Designing a nanobody against a helical face of an HD domain-containing protein

The surface covered by this binder was mostly one helix of an HD domain-containing protein from Streptomyces mirabilis, together with part of a second helix and nearby loops. It mixed polar and acidic side chains with a hydrophobic patch and a basic edge. The binder was a nanobody of 113 residues, numbered here sequentially along the chain. All structures and binding effects described below were inferred by computation, not observed.

Target sequence: MRARRRLAPRPSERRSATPSLHGVLAVVRTHHPDADVSLIQHAHDEAAVWHAGQTRRSGDPFLTHCLAVAAIVTDIGMPPSVICAAVLHDIDDTPCPPGRVAEHFGQEIADLISAVRAAKLAATPPTALNFGVARSLAFKPTREEAVLAIRLADRLHNLRTIAFGAPDQAVPRGP

Starting nanobody: QVQLVESGGGLVQPGRSLRLSCAASGYDISLSAMAWYRQAPGKQRELVASILSDGYTKYADSVKGRFTISRDNGKNTVYLQMNSLKPEDTAVYYCNVYAGDYWGQGTQVTVSS

Modelled complex:
């Protein structure tokens, strides 16, 4: 066994160490058994293409962050539209053409992404108080609840990665 | 069981063309973005081209104008047409299904005078 490559099964022997689309879809099916998950797959594919070449300071592909945020909102039972917005929440940091998200995912998802970005730029810290309540209303959250869920998920993943490095900005891997 | 099988690689002279194929089984490629990656010895694997389910294509700067990705959903196959090949295109080329992170075994392309 290679020393650091794992695994000495540490407490950090993490369940599902790297979030994946397959893992997200499996949990979606437990919360929404009849959901057509194709939209989430398409959101993943867009994020993968447009974030290609971008890395976090940890060296991980930026898509890893997108999927981690999506996994968190999925785990609390948020609907597919919120999960798509979570996957795509940093799409404006990519060369993705303006209007493409609205064209392929609808204006509701595009507006949610814009609201998340606006709230993040306002530097208002999200509160965790309503997060547990939002889980009980997950089938039809308000826009404000969806924004809060995505912001809390984004912050939670950033805090988890601070334990191993500085918080990220999306940085192209190079020209 | 998802399998991706690349073919069409070989040894060619600079300036020539090759067409790579990636035949998928156990997965309907119309449901996913598809990509070609390449890895030269001692280098990291790099994205060459991708095609979204709506047909939108994106290319690495080093191959723009020379390479074309395409798909035939009826044959469940993705192609990479490689024209005006250069020695720096020498690598193992891999097909990838973005959804589910499936990879083929790779096909060797060698461009050498």
């Amino acid at each position: 066994m290679r020393a650091r490559r794992r695994l000495a099964p540490r407490p950090s022997e993490r369940r599902s160490a790297t979030p994946s689309l397959h893992g997200v879809l499996a949990v979606v099916r437990t919360h929404h058994p009849d959901a057509d998950v194709s939209l989430i797959q398409h959101a993943h594919d867009e994020a993968a293409v447009w974030h290609a070449g971008q890395t976090r300071r940890s060296g991980d592909p930026f898509l890893t962050h997108c999927l981690a945020v999506a996994a968190i909102v999925t785990d609390i039972g948020m609907p597919p539209s919120v999960i798509c917005a979570a996957v795509l929440h940093d799409i404006d940091d990519t060369p993705c053409p303006p209007g493409r998200v609205a064209e392929h995912f609808g204006q509701e998802i595009a507006d949610l992404i814009s609201a998340v970005r606006a709230a993040k730029l306002a530097a208002t810290p999200p509160t965790a108080l309503n997060f547990g309540v939002a889980r009980s209303l997950a089938f039809k959250p308000t826009r404000e609840e969806a924004v809060l869920a995505i912001r809390l998920a984004d912050r939670l993943h950033n805090l988890r990665t601070i334990a191993f490095g500085a918080p990220d900005q999306a940085v192209p891997r190079g020209p | 069981q998802v399998q991706l099988v690349e073919s069409g690689g070989g040894l060619v002279q600079p300036g020539r063309s090759l067409r790579l194929s990636c035949a998928a089984s156990g997965y309907d490629i119309s449901l996913s973005a598809m990509a070609w990656y390449r890895q030269a010895p001692g280098k990291q694997r790099e994205l060459v081209a991708s095609i979204l389910s709506d047909g939108y294509t994106k290319y690495a700067d080093s191959v723009k104008g020379r390479f074309t990705i395409s798909r035939d959903n009826g044959k469940n196959t993705v192609y990479l047409q490689m024209n005006s090949l250069k020695p720096e295109d020498t690598a193992v080329y891999y097909c990838n299904v973005y959804a589910g992170d499936y990879w083929g075994q790779g096909t060797q392309v060698t461009v050498s005078s």

At the start, the nanobody's CDR1 made backbone hydrogen bonds to target Gln41 and Asp45. CDR2 reached across target Val49 and Trp50 to Arg100 and His104, while CDR3 lay along the main helix. Each round edited the best design so far, called the parent, and was judged against it.

Round 1 tried Ser50Tyr+Tyr98Phe. Ser50, in CDR2, had grazed target Val49, and Tyr98, in CDR3, had rested against target Asp45, Ala48 and Val49. The pair was predicted to weaken binding greatly, and the variant could not be placed reliably on the target. A large ring at position 50 may have crowded the helix, but the two edits could not be separated.

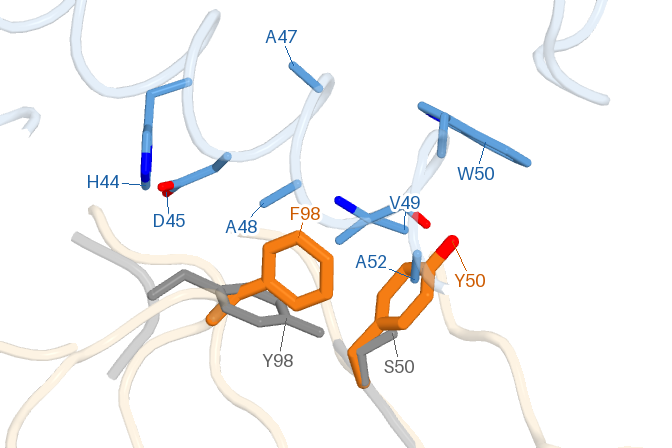
Ser50Tyr+Tyr98Phe is overlaid on the parent's pose near target Asp45, Ala48 and Val49, with old side chains gray, new ones orange and target residues blue. Here and below, any dashes link polar atoms that lie close in one sampled model; a bond that most other predictions lack is treated as absent in the text.

Round 2 made Leu52Tyr in CDR2, where the leucine had lain against target Asp45, Glu46 and Val49. The modelled complex was far less tight than the parent's. No dependable pose emerged, which suggested that a site fitted to leucine could not accept a long, rigid ring.

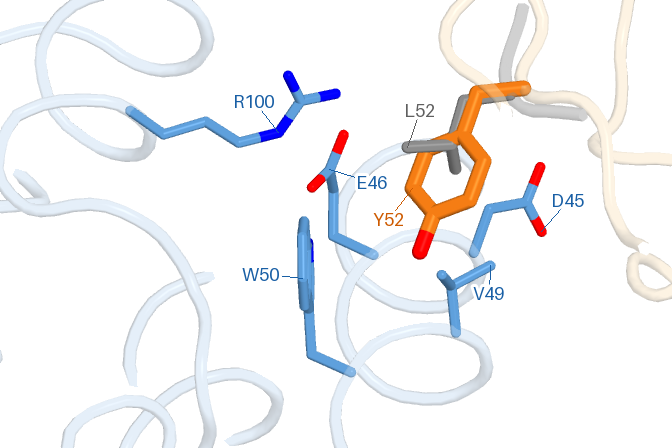
Leu52Tyr is overlaid on the parent's pose beside target Asp45, Glu46 and Val49.

Round 3 tested Tyr56Asp, at a CDR2 tyrosine that had leaned on target Trp50. Compared with the parent, this binder showed a large loss of predicted affinity, and its position was uncertain. Aspartate is short and charged, so it probably could not replace the broad contact between two aromatic rings.

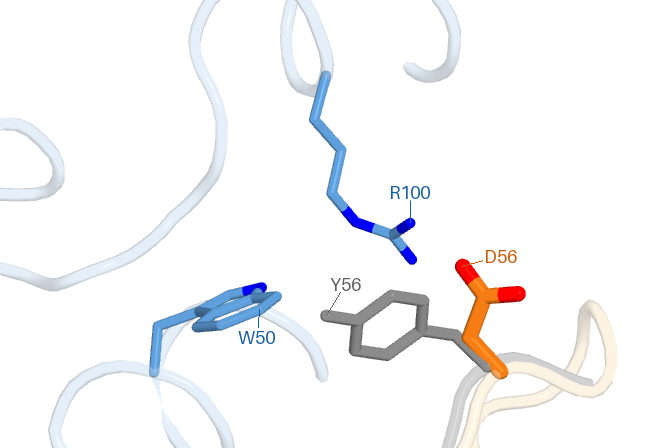
Tyr56Asp is overlaid on the parent's pose near target Trp50 and Arg100.

Round 4 introduced Ala99Tyr in CDR3, where the alanine's methyl group had touched target Gln41. The variant was computed to perform worse than the parent. It had no well-defined binding mode, perhaps because there was little room for more than a small side chain.

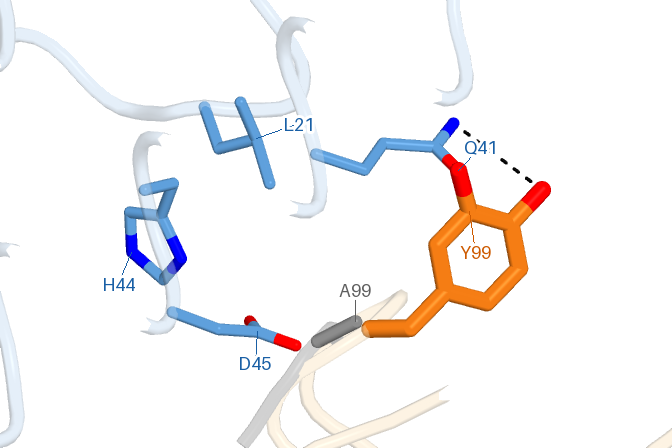
Ala99Tyr is shown with target Leu21, Gln41, His44 and Asp45.

Round 5 applied Leu52Pro to the leucine that met target Asp45, Glu46 and Val49. The edit was predicted to weaken binding sharply, leaving no trustworthy pose. Proline lacks leucine's reach and restricts the backbone, and either could have spoiled the fit of CDR2.

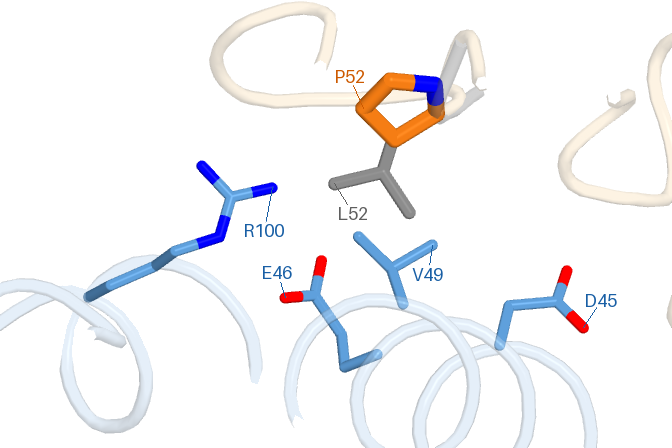
Leu52Pro is overlaid on the parent's pose beside target Asp45, Glu46 and Val49.

Round 6 combined Leu31Gln+Ser53Asp. Leu31, in CDR1, had made a backbone hydrogen bond to target Gln41, and Ser53, in CDR2, had only brushed target His42. The complex was predicted to be tighter, and this variant became the parent. Gln31 kept the backbone bond, while Asp53 formed a new hydrogen bond to target His42. A carboxylate is a good partner for histidine, so that bond was a plausible cause, although neither edit was tested alone.

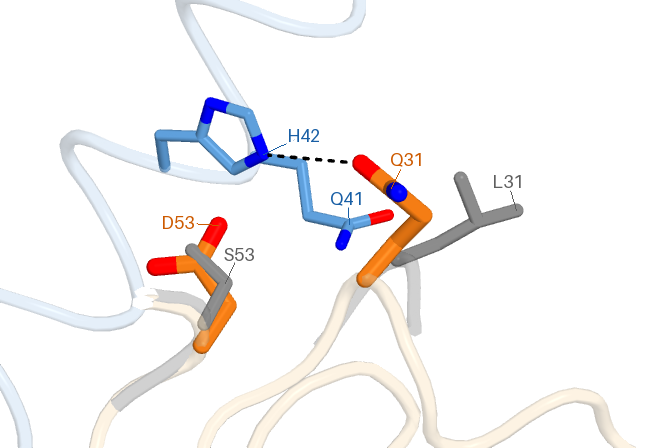
Leu31Gln+Ser53Asp is shown with target Gln41 and His42.

Round 7 made Asp54Ser in CDR2. The aspartate had formed a salt bridge with target Arg100 and had lain against target His104. Relative to the new parent, the binder lost a great deal of computed affinity and could not be positioned with confidence. Neutral serine cannot make a salt bridge, so the edit probably removed an anchor at the basic edge.

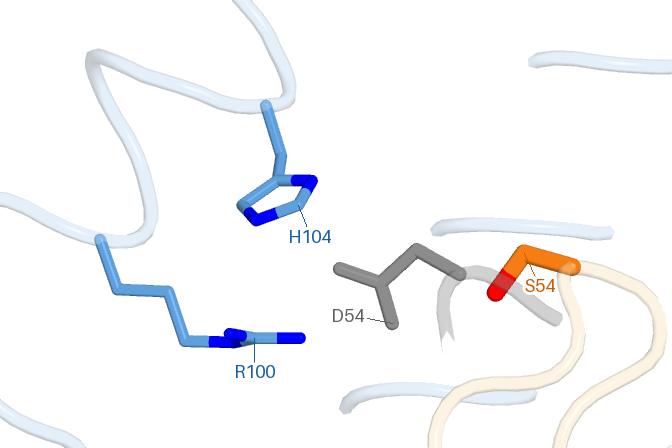
Asp54Ser is shown with target Arg100 and His104.

Round 8 tested Tyr98Ile, replacing a CDR3 ring that now contacted target Ala48 and Val49. In the prediction the variant outperformed the parent, and it was carried forward. Ile98 made only light contact with target His44, Asp45, Ala48 and Val49, while the binder's Lys58 gained a hydrogen bond to the backbone of target Trp50. The smaller side chain may have let the nanobody settle better, since its own contacts did not explain the gain.

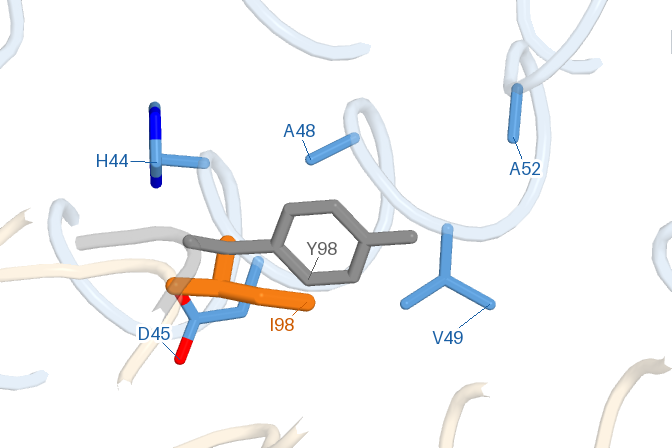
Tyr98Ile is shown with target His44, Asp45, Ala48 and Val49.

Round 9 paired Ser50Leu+Leu52Tyr in CDR2. Ser50 had skimmed target Val49, and Leu52 had nestled against target Asp45, Glu46, Val49 and Trp50. The edits were predicted to weaken binding severely, and no reliable pose was found. Leu52Tyr alone had done much the same in round 2, so this result said little about leucine at position 50.

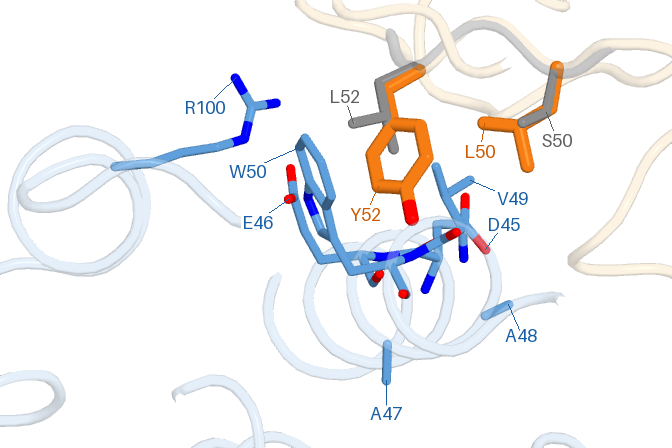
Ser50Leu+Leu52Tyr is overlaid on the parent's pose near target Asp45, Glu46, Val49 and Trp50.

Round 10 introduced Ala99Gln at the CDR3 alanine beside target Gln41. The computed complex was much less tight than the parent's. The nanobody adopted a different pose, in which Gln99 met target Val49 instead. Together with round 4, this suggested that the original arrangement left no space for a larger residue, whether aromatic or flexible.

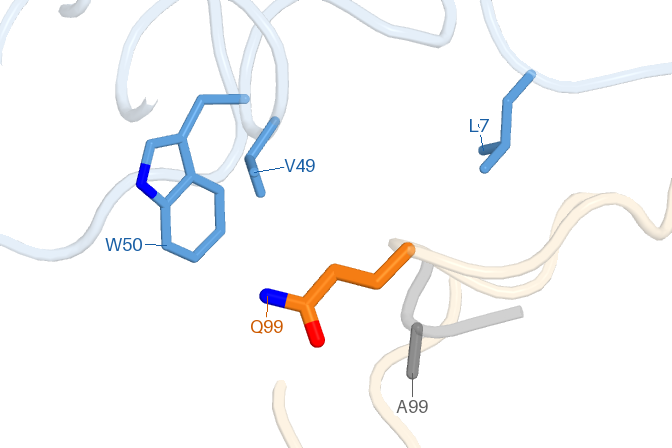
Ala99Gln is shown near target Leu7, Val49 and Trp50, with the parent laid onto the variant's pose.

Round 11 tried Leu52Ile, at the leucine touching target Asp45, Glu46, Val49 and Trp50. The binder showed a steep fall in predicted affinity and had no convincing placement. Isoleucine matches leucine in size and is also hydrophobic, but it branches closer to the backbone. With the tyrosine and proline results, this pointed to a need for leucine's particular shape.

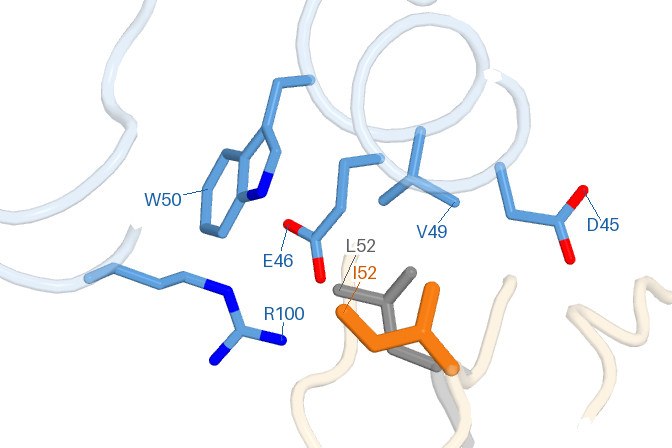
Leu52Ile is overlaid on the parent's pose beside target Asp45, Glu46, Val49 and Trp50.

Round 12 made Ser32Leu in CDR1, where the serine had lightly touched target Gln41 and Asp45. The variant was computed to perform far worse than the parent, and its pose was unresolved. The binder's neighboring residues 31 and 33 both bonded to the helix through backbone hydrogen bonds, so added bulk between them may have prevented that close approach.

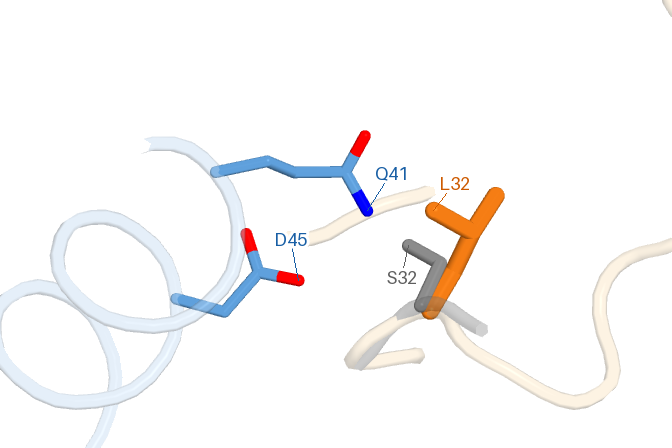
Ser32Leu is overlaid on the parent's pose near target Gln41 and Asp45.

Round 13 combined Ser50His+Ile98Arg. Ser50 had been in slight contact with target Val49, as had Ile98 with target His44, Asp45, Ala48 and Val49. The pair was predicted to weaken binding greatly, and no dependable pose resulted. Both edits put larger, polar groups near a hydrophobic patch, and either could have been responsible.

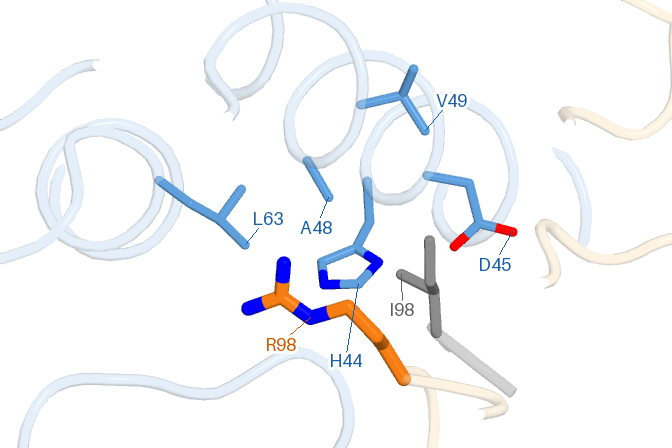
Ile98Arg is overlaid on the parent's pose near target His44, Asp45, Ala48 and Val49.

Round 14 tested Lys58Val in CDR2. The lysine had touched target Val49 and had hydrogen-bonded to the backbone of target Val49, Trp50 and Ala52. The modelled complex was tighter than the parent's, and the variant took its place. The pose shifted, with Val58 lying against target Val49 and Trp50. The binder's framework Leu47 now reached target Ala52, and its Ser50 sat more firmly on target Val49. Closer nonpolar contact apparently outweighed the lost hydrogen bonds, which are often worth little when exposed to water.

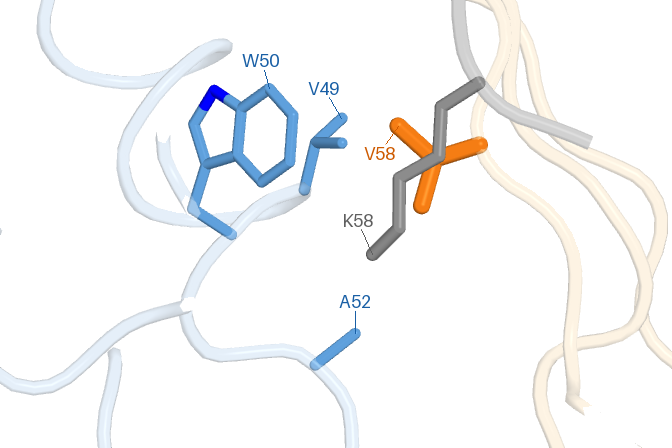
Lys58Val is shown with target Val49, Trp50 and Ala52.

Round 15 made Asp54Ser in this new parent, where the aspartate held its salt bridge to target Arg100 and both touched and hydrogen-bonded to target His104. The binder suffered a large loss of predicted affinity, with no reliable pose. As in round 7, the missing carboxylate was the likely reason, and the intervening edits had not made it dispensable.

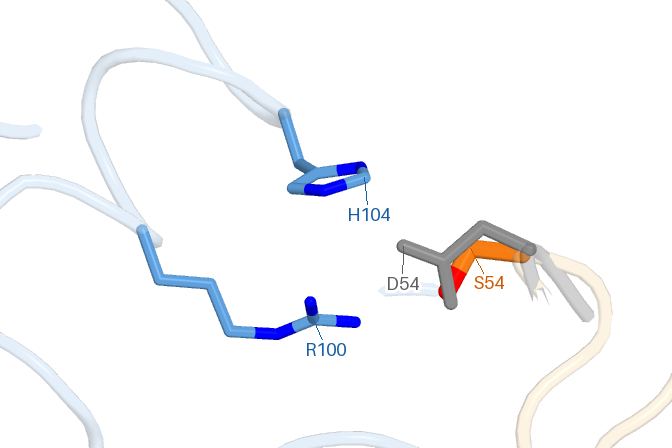
Asp54Ser is overlaid on the parent's pose near target Arg100 and His104.

Round 16 introduced Gly100Met in CDR3, at a glycine with no consistent target contact. The variant was predicted to perform on par with the parent, which was retained. Met100 found no lasting partner either. The pose shifted, and contacts from the binder's Leu47 to target Ala52, Asp53 to target His42 and Ile98 to target Asp45 were lost. The contacts did not explain why the outcome stayed level.

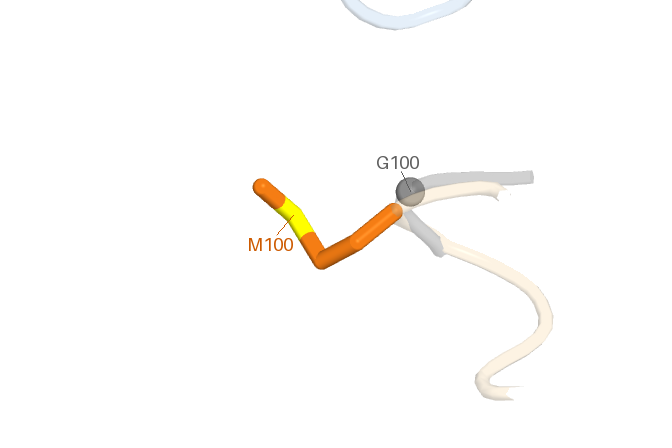
Gly100Met is shown with no target residue close enough to be drawn.

The best design overall came from round 14 and carried Leu31Gln+Ser53Asp+Tyr98Ile+Lys58Val. It was predicted to bind far better than the starting nanobody, although its modelled interface was only moderately certain.

Final nanobody: QVQLVESGGGLVQPGRSLRLSCAASGYDISQSAMAWYRQAPGKQRELVASILDDGYTVYADSVKGRFTISRDNGKNTVYLQMNSLKPEDTAVYYCNVIAGDYWGQGTQVTVSS

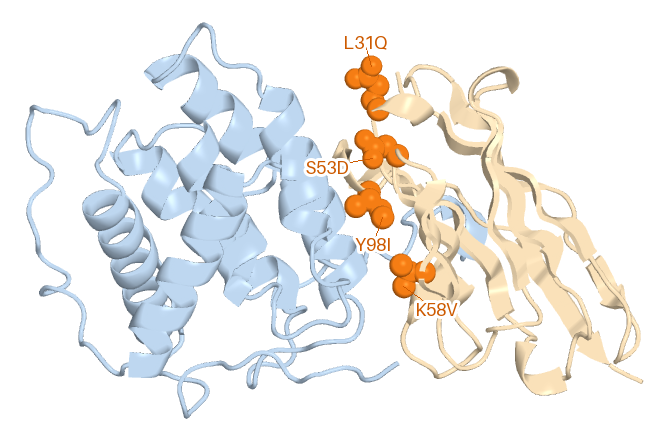
The whole final complex is shown with the target pale blue, the binder pale orange and the side chains that differ from the start as orange spheres.

The predictions favored a binder whose CDR2 covered the hydrophobic patch at target Val49 and Trp50. That meant leucine specifically at binder position 52, the aromatic Tyr56, and a compact nonpolar valine at 58. They also favored Asp54, whose negative charge faced target Arg100 and His104. Asp53 supplied a partner for target His42, though its benefit was seen only together with Gln31.

Along the main helix, the predictions favored a close approach, with backbone hydrogen bonds from binder Gln31 and Ala33 to target Gln41 and Asp45, small residues at 32 and 99, and isoleucine over tyrosine at 98. Framework Leu47 and Trp103 added contacts with target Ala52 and Pro11. The edits to avoid were those that reshaped Leu52, removed the ring at 56 or the charge at 54, or added bulk at 32 or 99. Larger residues at binder position 50 appeared only in disfavored pairs, so keeping serine there was the cautious choice.